User: The target is an SMP-30/Gluconolactonase/LRE-like region domain-containing protein from Aspergillaceae, and the binder is a 63-residue minibinder.

Target sequence: MANGGINYGPDYILFCAQGSMAARSGLYRMSRAAPYETELLKGDFFSRPFNSVNDVVVHADGSVWFTDPSYGFEQGYRPPPCLPNQVYRWCPGTGSIRAMADGFGKPNGICFSPGEEVVYVTDTDRVRGDGTVDDRRVSSIYAFDVCVCHGEPFLANRRLFAMAERGIPDGIKCDLEGNVYSGCGDGMGRSGR

Starting design: MKITRDEKVDLSDEEFEDVVRNGLMILHNFLGIDPDDVDVDVIYDPEGIYRMRYEDGVLEIFV

Folding the sequences together gives this model.
Amino acid sequence: MANGGINYGPDYILFCAQGSMAARSGLYRMSRAAPYETELLKGDFFSRPFNSVNDVVVHADGSVWFTDPSYGFEQGYRPPPCLPNQVYRWCPGTGSIRAMADGFGKPNGICFSPGEEVVYVTDTDRVRGDGTVDDRRVSSIYAFDVCVCHGEPFLANRRLFAMAERGIPDGIKCDLEGNVYSGCGDGMGRSGR
Amino acid sequence: MKITRDEKVDLSDEEFEDVVRNGLMILHNFLGIDPDDVDVDVIYDPEGIYRMRYEDGVLEIFV
Repeated sequence: MANGGINYGPDYILFCAQGSMAARSGLYRMSRAAPYETELLKGDFFSRPFNSVNDVVVHADGSVWFTDPSYGFEQGYRPPPCLPNQVYRWCPGTGSIRAMADGFGKPNGICFSPGEEVVYVTDTDRVRGDGTVDDRRVSSIYAFDVCVCHGEPFLANRRLFAMAERGIPDGIKCDLEGNVYSGCGDGMGRSGR
Repeated sequence: MKITRDEKVDLSDEEFEDVVRNGLMILHNFLGIDPDDVDVDVIYDPEGIYRMRYEDGVLEIFV
């Protein structure tokens, strides 16, 4: 499964692929011109393959932020995870990659606030890979402040922005006015201001 | 729509259907191409590197 579909310069679309047993999960580009060829851009954290990359956003500085939960393994289409379930930031121009946040059950959706001073990350751990529900597991939207120290971003002030009442917040978007929207357990619900 | 498969491609029926579906979804969602207008050819890649390309109504998926 692929997600994203973000402009990547004038000639490409950036997306993330959840991968398969044979195909690497990671960040891919697709040419906007025939033959619309795809290419894996980043598939590992220092030679450790990603679990099953789920969602991606591009920061105004060109860096790429994404979530890497273990749903692929739990659903039987990816090998056992080699990494914790984390949020990453990758800089294509330098090749630099960093883990930006941990402490998730299943990090799923990711989006920035309009000024990119806040990042929202959903955690859908309440729904297991087999689709069963465990109400004791997280079903939440977290917010982090995006801070800069010595020219490098880091995440601070992790906070519970919202807890889903009935579903899971598997996708997330933020409009130009700062309203946060997320899908609920039926796949198309909204949760906002 | 015709779907063909290289003999060396070692995918279960379910994995094969997923690969084809995902490739068609990429074309539809990102390029606006109607899946019904696409012929799919799933091709063996000896290095195991997933790739796809689409031209002239044919989606090639390398696995």

How does this design sit on the target?

Advisor: It uses a helix and a strand. From the binder's first helix, I26, F30 and L31 cover a largely hydrophobic patch that includes the target's A2, F15, M30 and Y36. The binder's third strand runs along target residues P35 to T38, with backbone hydrogen bonds from M52 to T38 and from Y54 to P35. Just before that strand, binder Y50 rests against target A23 and Y28. All structures and outcomes here are computed, and none has experimental support.

User: What does Y54V do to the binder?

Advisor: It ranks lower than the starting design, which remains the working design. Besides its backbone bond to target P35, the tyrosine lies against target Y36. With valine, no reliable pose emerges, so there are no new contacts to compare. A short, branched side chain may be a poor substitute for the ring.

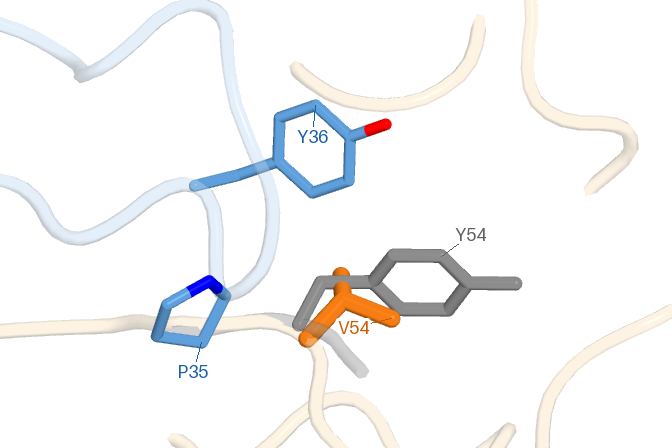
Y54V near target P35 and Y36, with the variant laid onto the earlier pose, the old side chain in gray, the new one in orange and target residues in blue. Here and below, any dashes link polar atoms that lie close in one sampled model; the discussion ignores those that don't recur across predictions.

User: What about N29D, in the helix?

Advisor: Predicted affinity increases greatly, and this variant becomes the working design. The asparagine has no consistent partner, and the aspartate only grazes target A2, so local contacts do not explain the gain. Elsewhere, binder E15 meets target A22, R51 meets target E39, and R53 forms a salt bridge with target E37. Binder F30 loses target G5, and M52 gives up a hydrogen bond to target T38 while keeping its backbone pairing. The benefit may come from the whole binder settling differently.

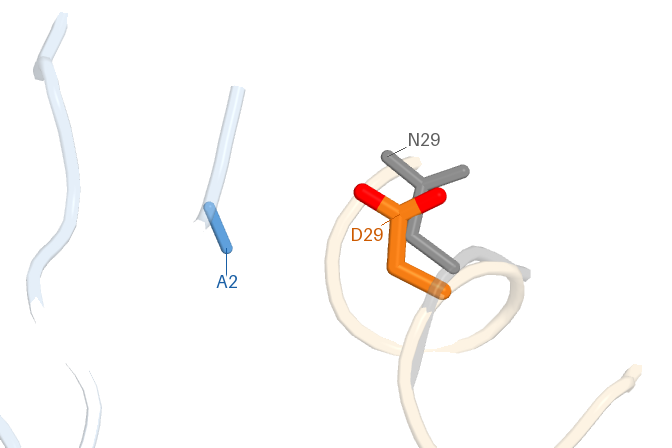
N29D beside target A2, with the old binder laid onto the new pose.

User: And Y54Q on that background?

Advisor: Glutamine is expected to hurt, so Y54 stays. The backbone bond to target P35 survives, but the contact with target Y36 disappears. A flexible, polar amide probably offers that aromatic neighbour a less suitable surface than a flat ring does.

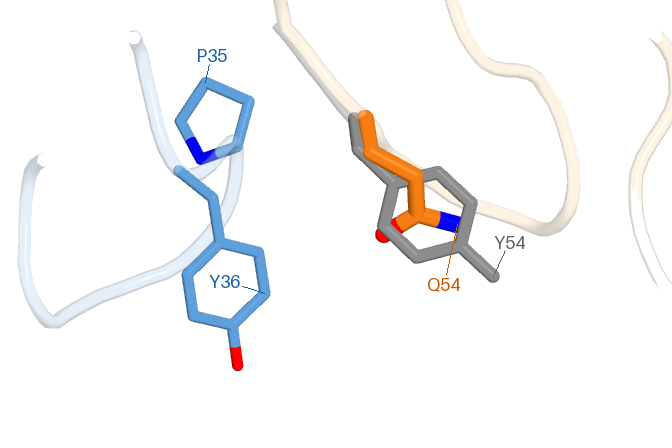
Y54Q with target P35 and Y36.

User: How does Y54W compare?

Advisor: It ranks below the working design and is set aside. Tryptophan keeps both the backbone bond to target P35 and the contact with target Y36, so the contacts leave the drop unexplained. Its bulkier double ring may simply fit less comfortably.

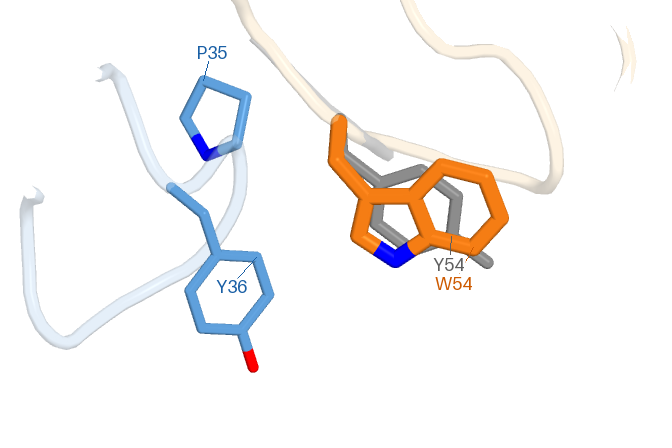
Y54W alongside target P35 and Y36.

User: What happens with N22F?

Advisor: This variant ranks higher and takes over as the working design, now N22F+N29D. In the binder's helix, asparagine reaches only target A23. Phenylalanine keeps that contact and extends to target A17, G19 and Y28. These small residues and the tyrosine ring plausibly form a shallow, nonpolar hollow that a phenyl group fills better than an amide.

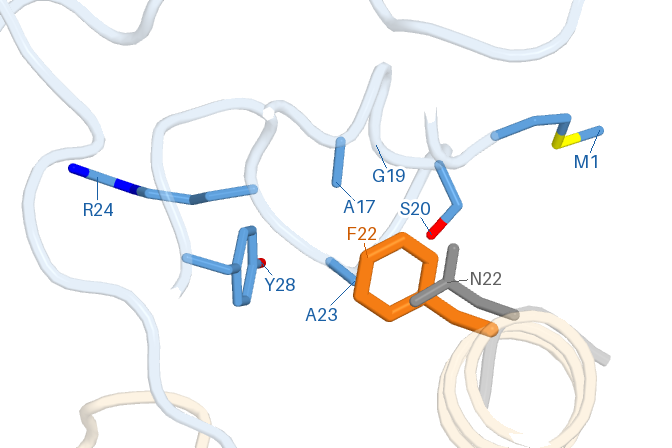
N22F among target residues including A17, G19, A23 and Y28.

User: What is the outcome for Y50V, in the loop?

Advisor: Predicted affinity decreases, and the working design keeps Y50. The tyrosine touches target A23, and its backbone now hydrogen-bonds to that of target L40. Valine preserves the bond and leans against L40, but loses A23. It seems too short to reach the part of the target beside binder F22.

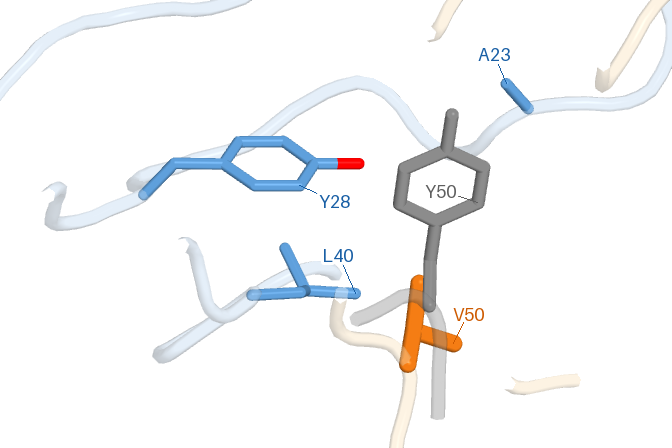
Y50V with target A23, Y28 and L40.

User: How does D18N fare?

Advisor: It ranks far lower and is not kept. Binder D18, in the helix, hydrogen-bonds to target S20 and the backbone of A22, while nestling against M21 and A22. Asparagine merely brushes S20. Binder E15 picks up hydrogen bonds to S20 and the M21 backbone, but F30 loses target I13 and Y50 loses its bond to target L40. A carboxylate accepts hydrogen bonds through both oxygens, which probably suits this loop's hydroxyl and backbone NH groups much better than a neutral amide does.

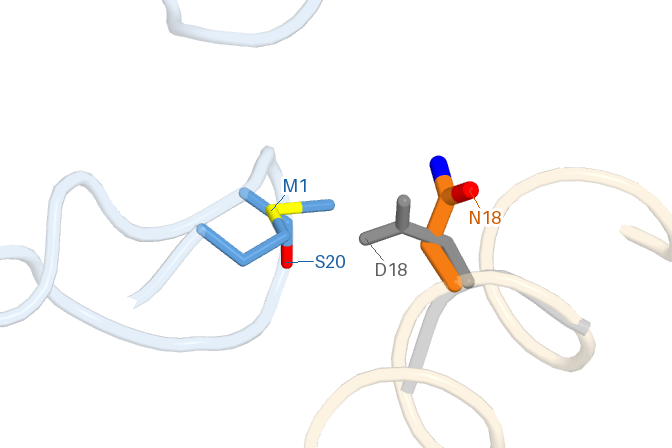
D18N near target M1 and S20, with the old binder laid onto the new pose.

User: What does E15F do?

Advisor: Predicted affinity is essentially unchanged, so the binder retains E15. Glutamate and phenylalanine both rest against target A22, and the ring finds no further partner. This helix position appears to need neither a negative charge nor extra hydrophobic bulk.

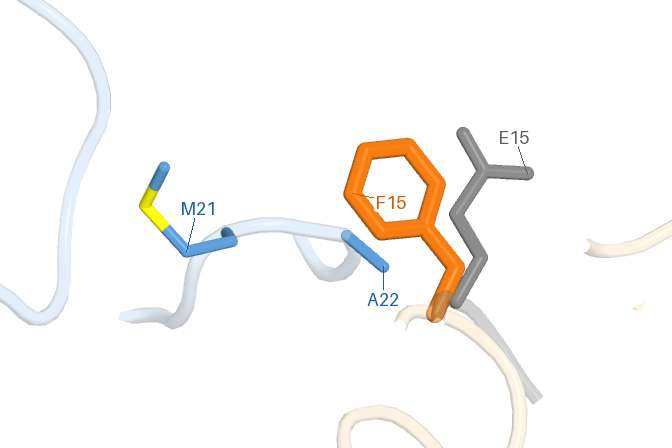
Binder substitution E15F next to target M21 and A22.

User: And D29S?

Advisor: It ranks about level with the working design, which keeps D29. The aspartate's faint touch on target A2 gives way to no lasting contact at all. This suggests that the earlier gain from N29D does not depend on that touch or on the charge, at least with F22 present. Why asparagine does worse remains unclear.

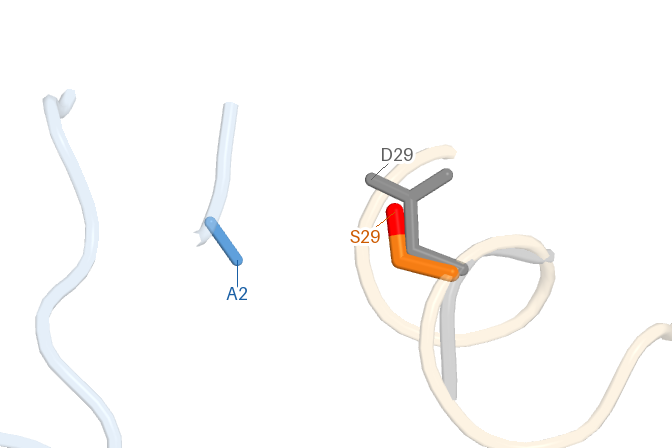
D29S beside target A2.

User: Back at position 54, what about Y54F?

Advisor: It is expected neither to help nor to hurt, and Y54 stays. In the current working design, the tyrosine's only steady contact is the backbone bond to target P35, which phenylalanine also makes. The hydroxyl therefore looks dispensable. Since valine, glutamine and tryptophan all rank lower than tyrosine, a single six-membered ring seems to fit best, although contact with target Y36 cannot be the whole reason.

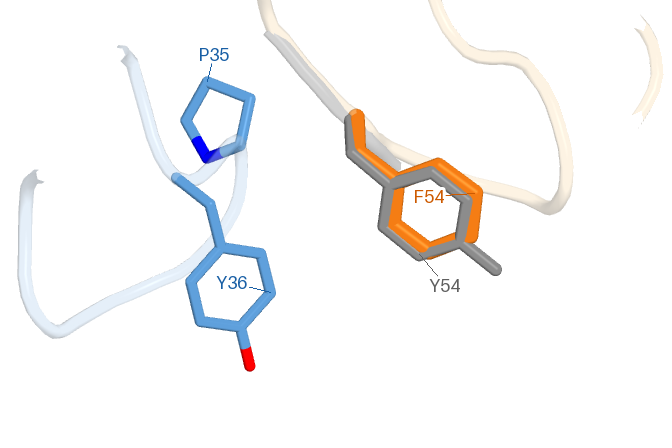
Y54F with target P35 and Y36.

User: How does E15P turn out?

Advisor: Predicted affinity decreases sharply, and the substitution is dropped. Where glutamate touches target A22, the proline variant yields no dependable pose. Because phenylalanine is tolerated here, the likely trouble is in the backbone. Proline is rigid and lacks an amide hydrogen, so it could disturb the helix about a turn before binder D18.

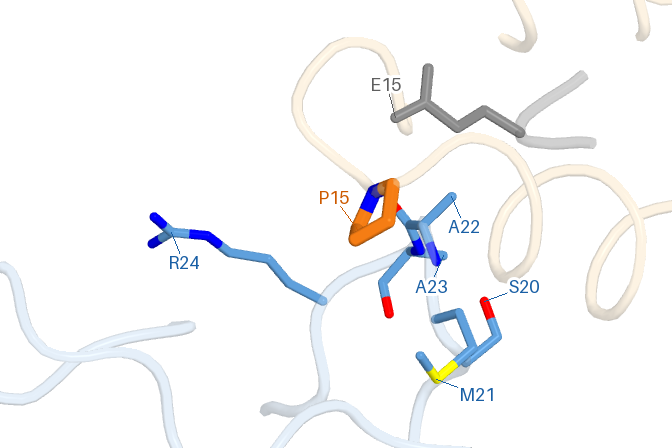
E15P near the target loop from S20 to R24, with the variant laid onto the earlier pose.

User: What comes of M52Q, on the strand?

Advisor: It is expected to help, and the working design becomes N22F+N29D+M52Q. Glutamine pairs with target T38 through the backbone and lies against it, just as methionine does. Nearby, binder Y50 shifts from target A23 to Y28. A polar side chain of similar length may be more at home beside a threonine, but no new hydrogen bond appears, and the cause of the gain is uncertain.

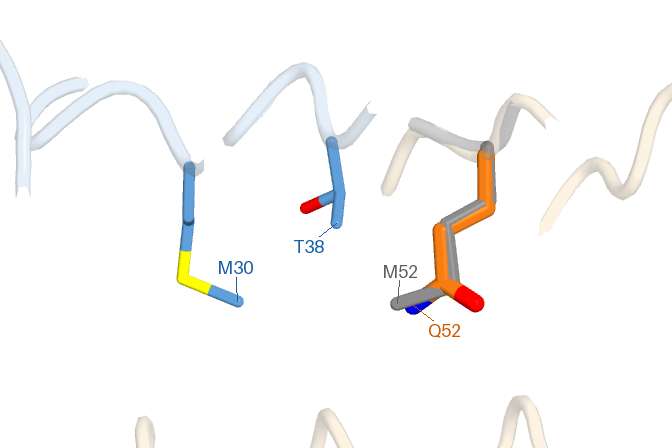
M52Q with target M30 and T38.

User: What does F22Y change?

Advisor: The variant ranks lower, so the binder keeps F22. Tyrosine still meets target G19 and A23 but loses A17 and Y28, and the salt bridge between binder R53 and target E37 also goes. The added hydroxyl may stop the ring from seating fully. Together with the result for asparagine, this points to a hollow that prefers a wholly nonpolar side chain.

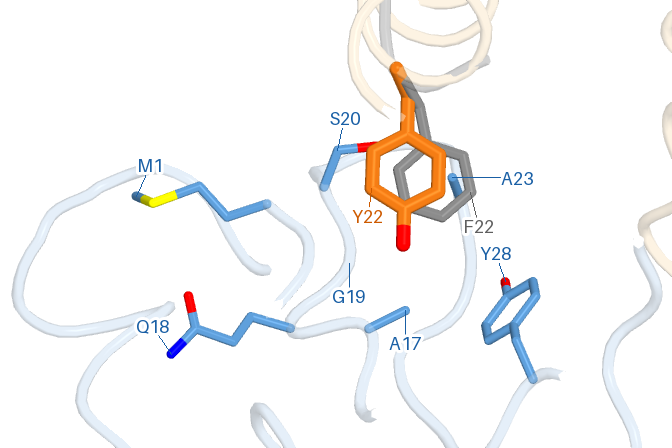
F22Y among target residues including A17, G19, A23 and Y28.

User: And F30L?

Advisor: The ranking hardly moves, and F30 is retained. Leucine holds on to target A2, F15 and M30 but falls short of G4 and I13, which phenylalanine reaches. Meanwhile, binder F22 gains contact with target S20, and D29 hydrogen-bonds to the backbone of target A2. Those gains may offset the losses, or covering the middle of the hydrophobic patch may be enough.

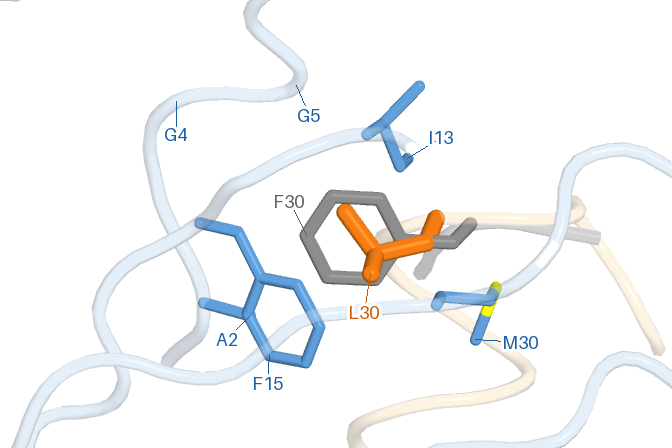
Binder substitution F30L with target A2, G4, G5, I13, F15 and M30.

User: What is the effect of E14A?

Advisor: Predicted affinity stays about the same, leaving the working design as it is. Neither glutamate nor alanine makes a persistent contact with the target from this helix position, and both suit a helix, which probably explains the indifference.

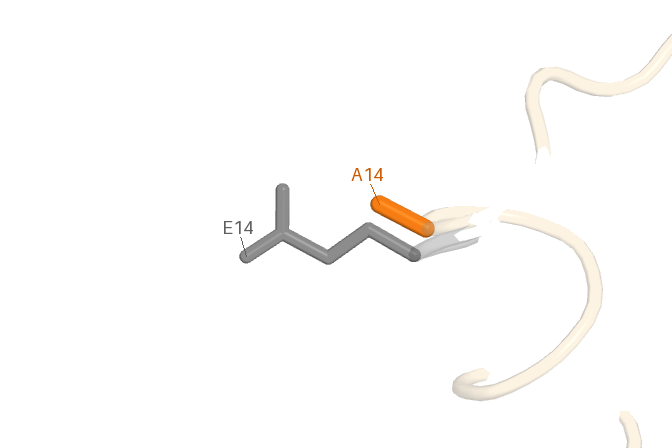
E14A, with no target residue close enough to be drawn.

User: Which design is best overall?

Advisor: N22F+N29D+M52Q, which ranks far higher than the starting design and has a confidently predicted interface.

Final design: MKITRDEKVDLSDEEFEDVVRFGLMILHDFLGIDPDDVDVDVIYDPEGIYRQRYEDGVLEIFV

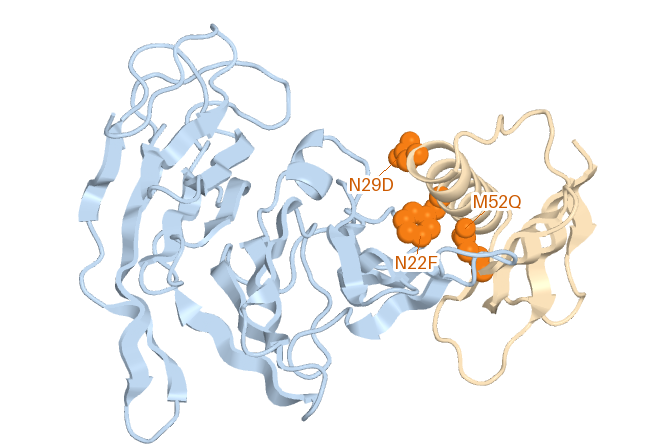
The whole final complex, with the target in pale blue, the binder in pale orange and the side chains that differ from the start as orange spheres.

User: So what does this target want from a binder?

Advisor: The predictions favor a helix that offers both a polar anchor and hydrophobic cover. At binder position 18, they strongly prefer aspartate to asparagine for hydrogen bonding to the target's S20 to A22 loop. At 22, they favor phenylalanine against target A17, G19, A23 and Y28. Binder I26, F30 and L31 cover the patch around target F15 and M30, with leucine also acceptable at 30. Position 29 does well with aspartate, and serine is comparable.

They also favor a strand that pairs with the target's backbone at P35, T38 and L40. Tyrosine is preferred to valine at binder position 50, glutamine to methionine at 52, and tyrosine or phenylalanine suits 54. Binder R53 supplies a salt bridge to target E37, though no variant tests it directly.

Binder position 14 tolerates alanine, and 15 tolerates phenylalanine. The predictions argue against proline at 15, asparagine at 18 or 29, polar groups at 22, and valine, glutamine or tryptophan at 54.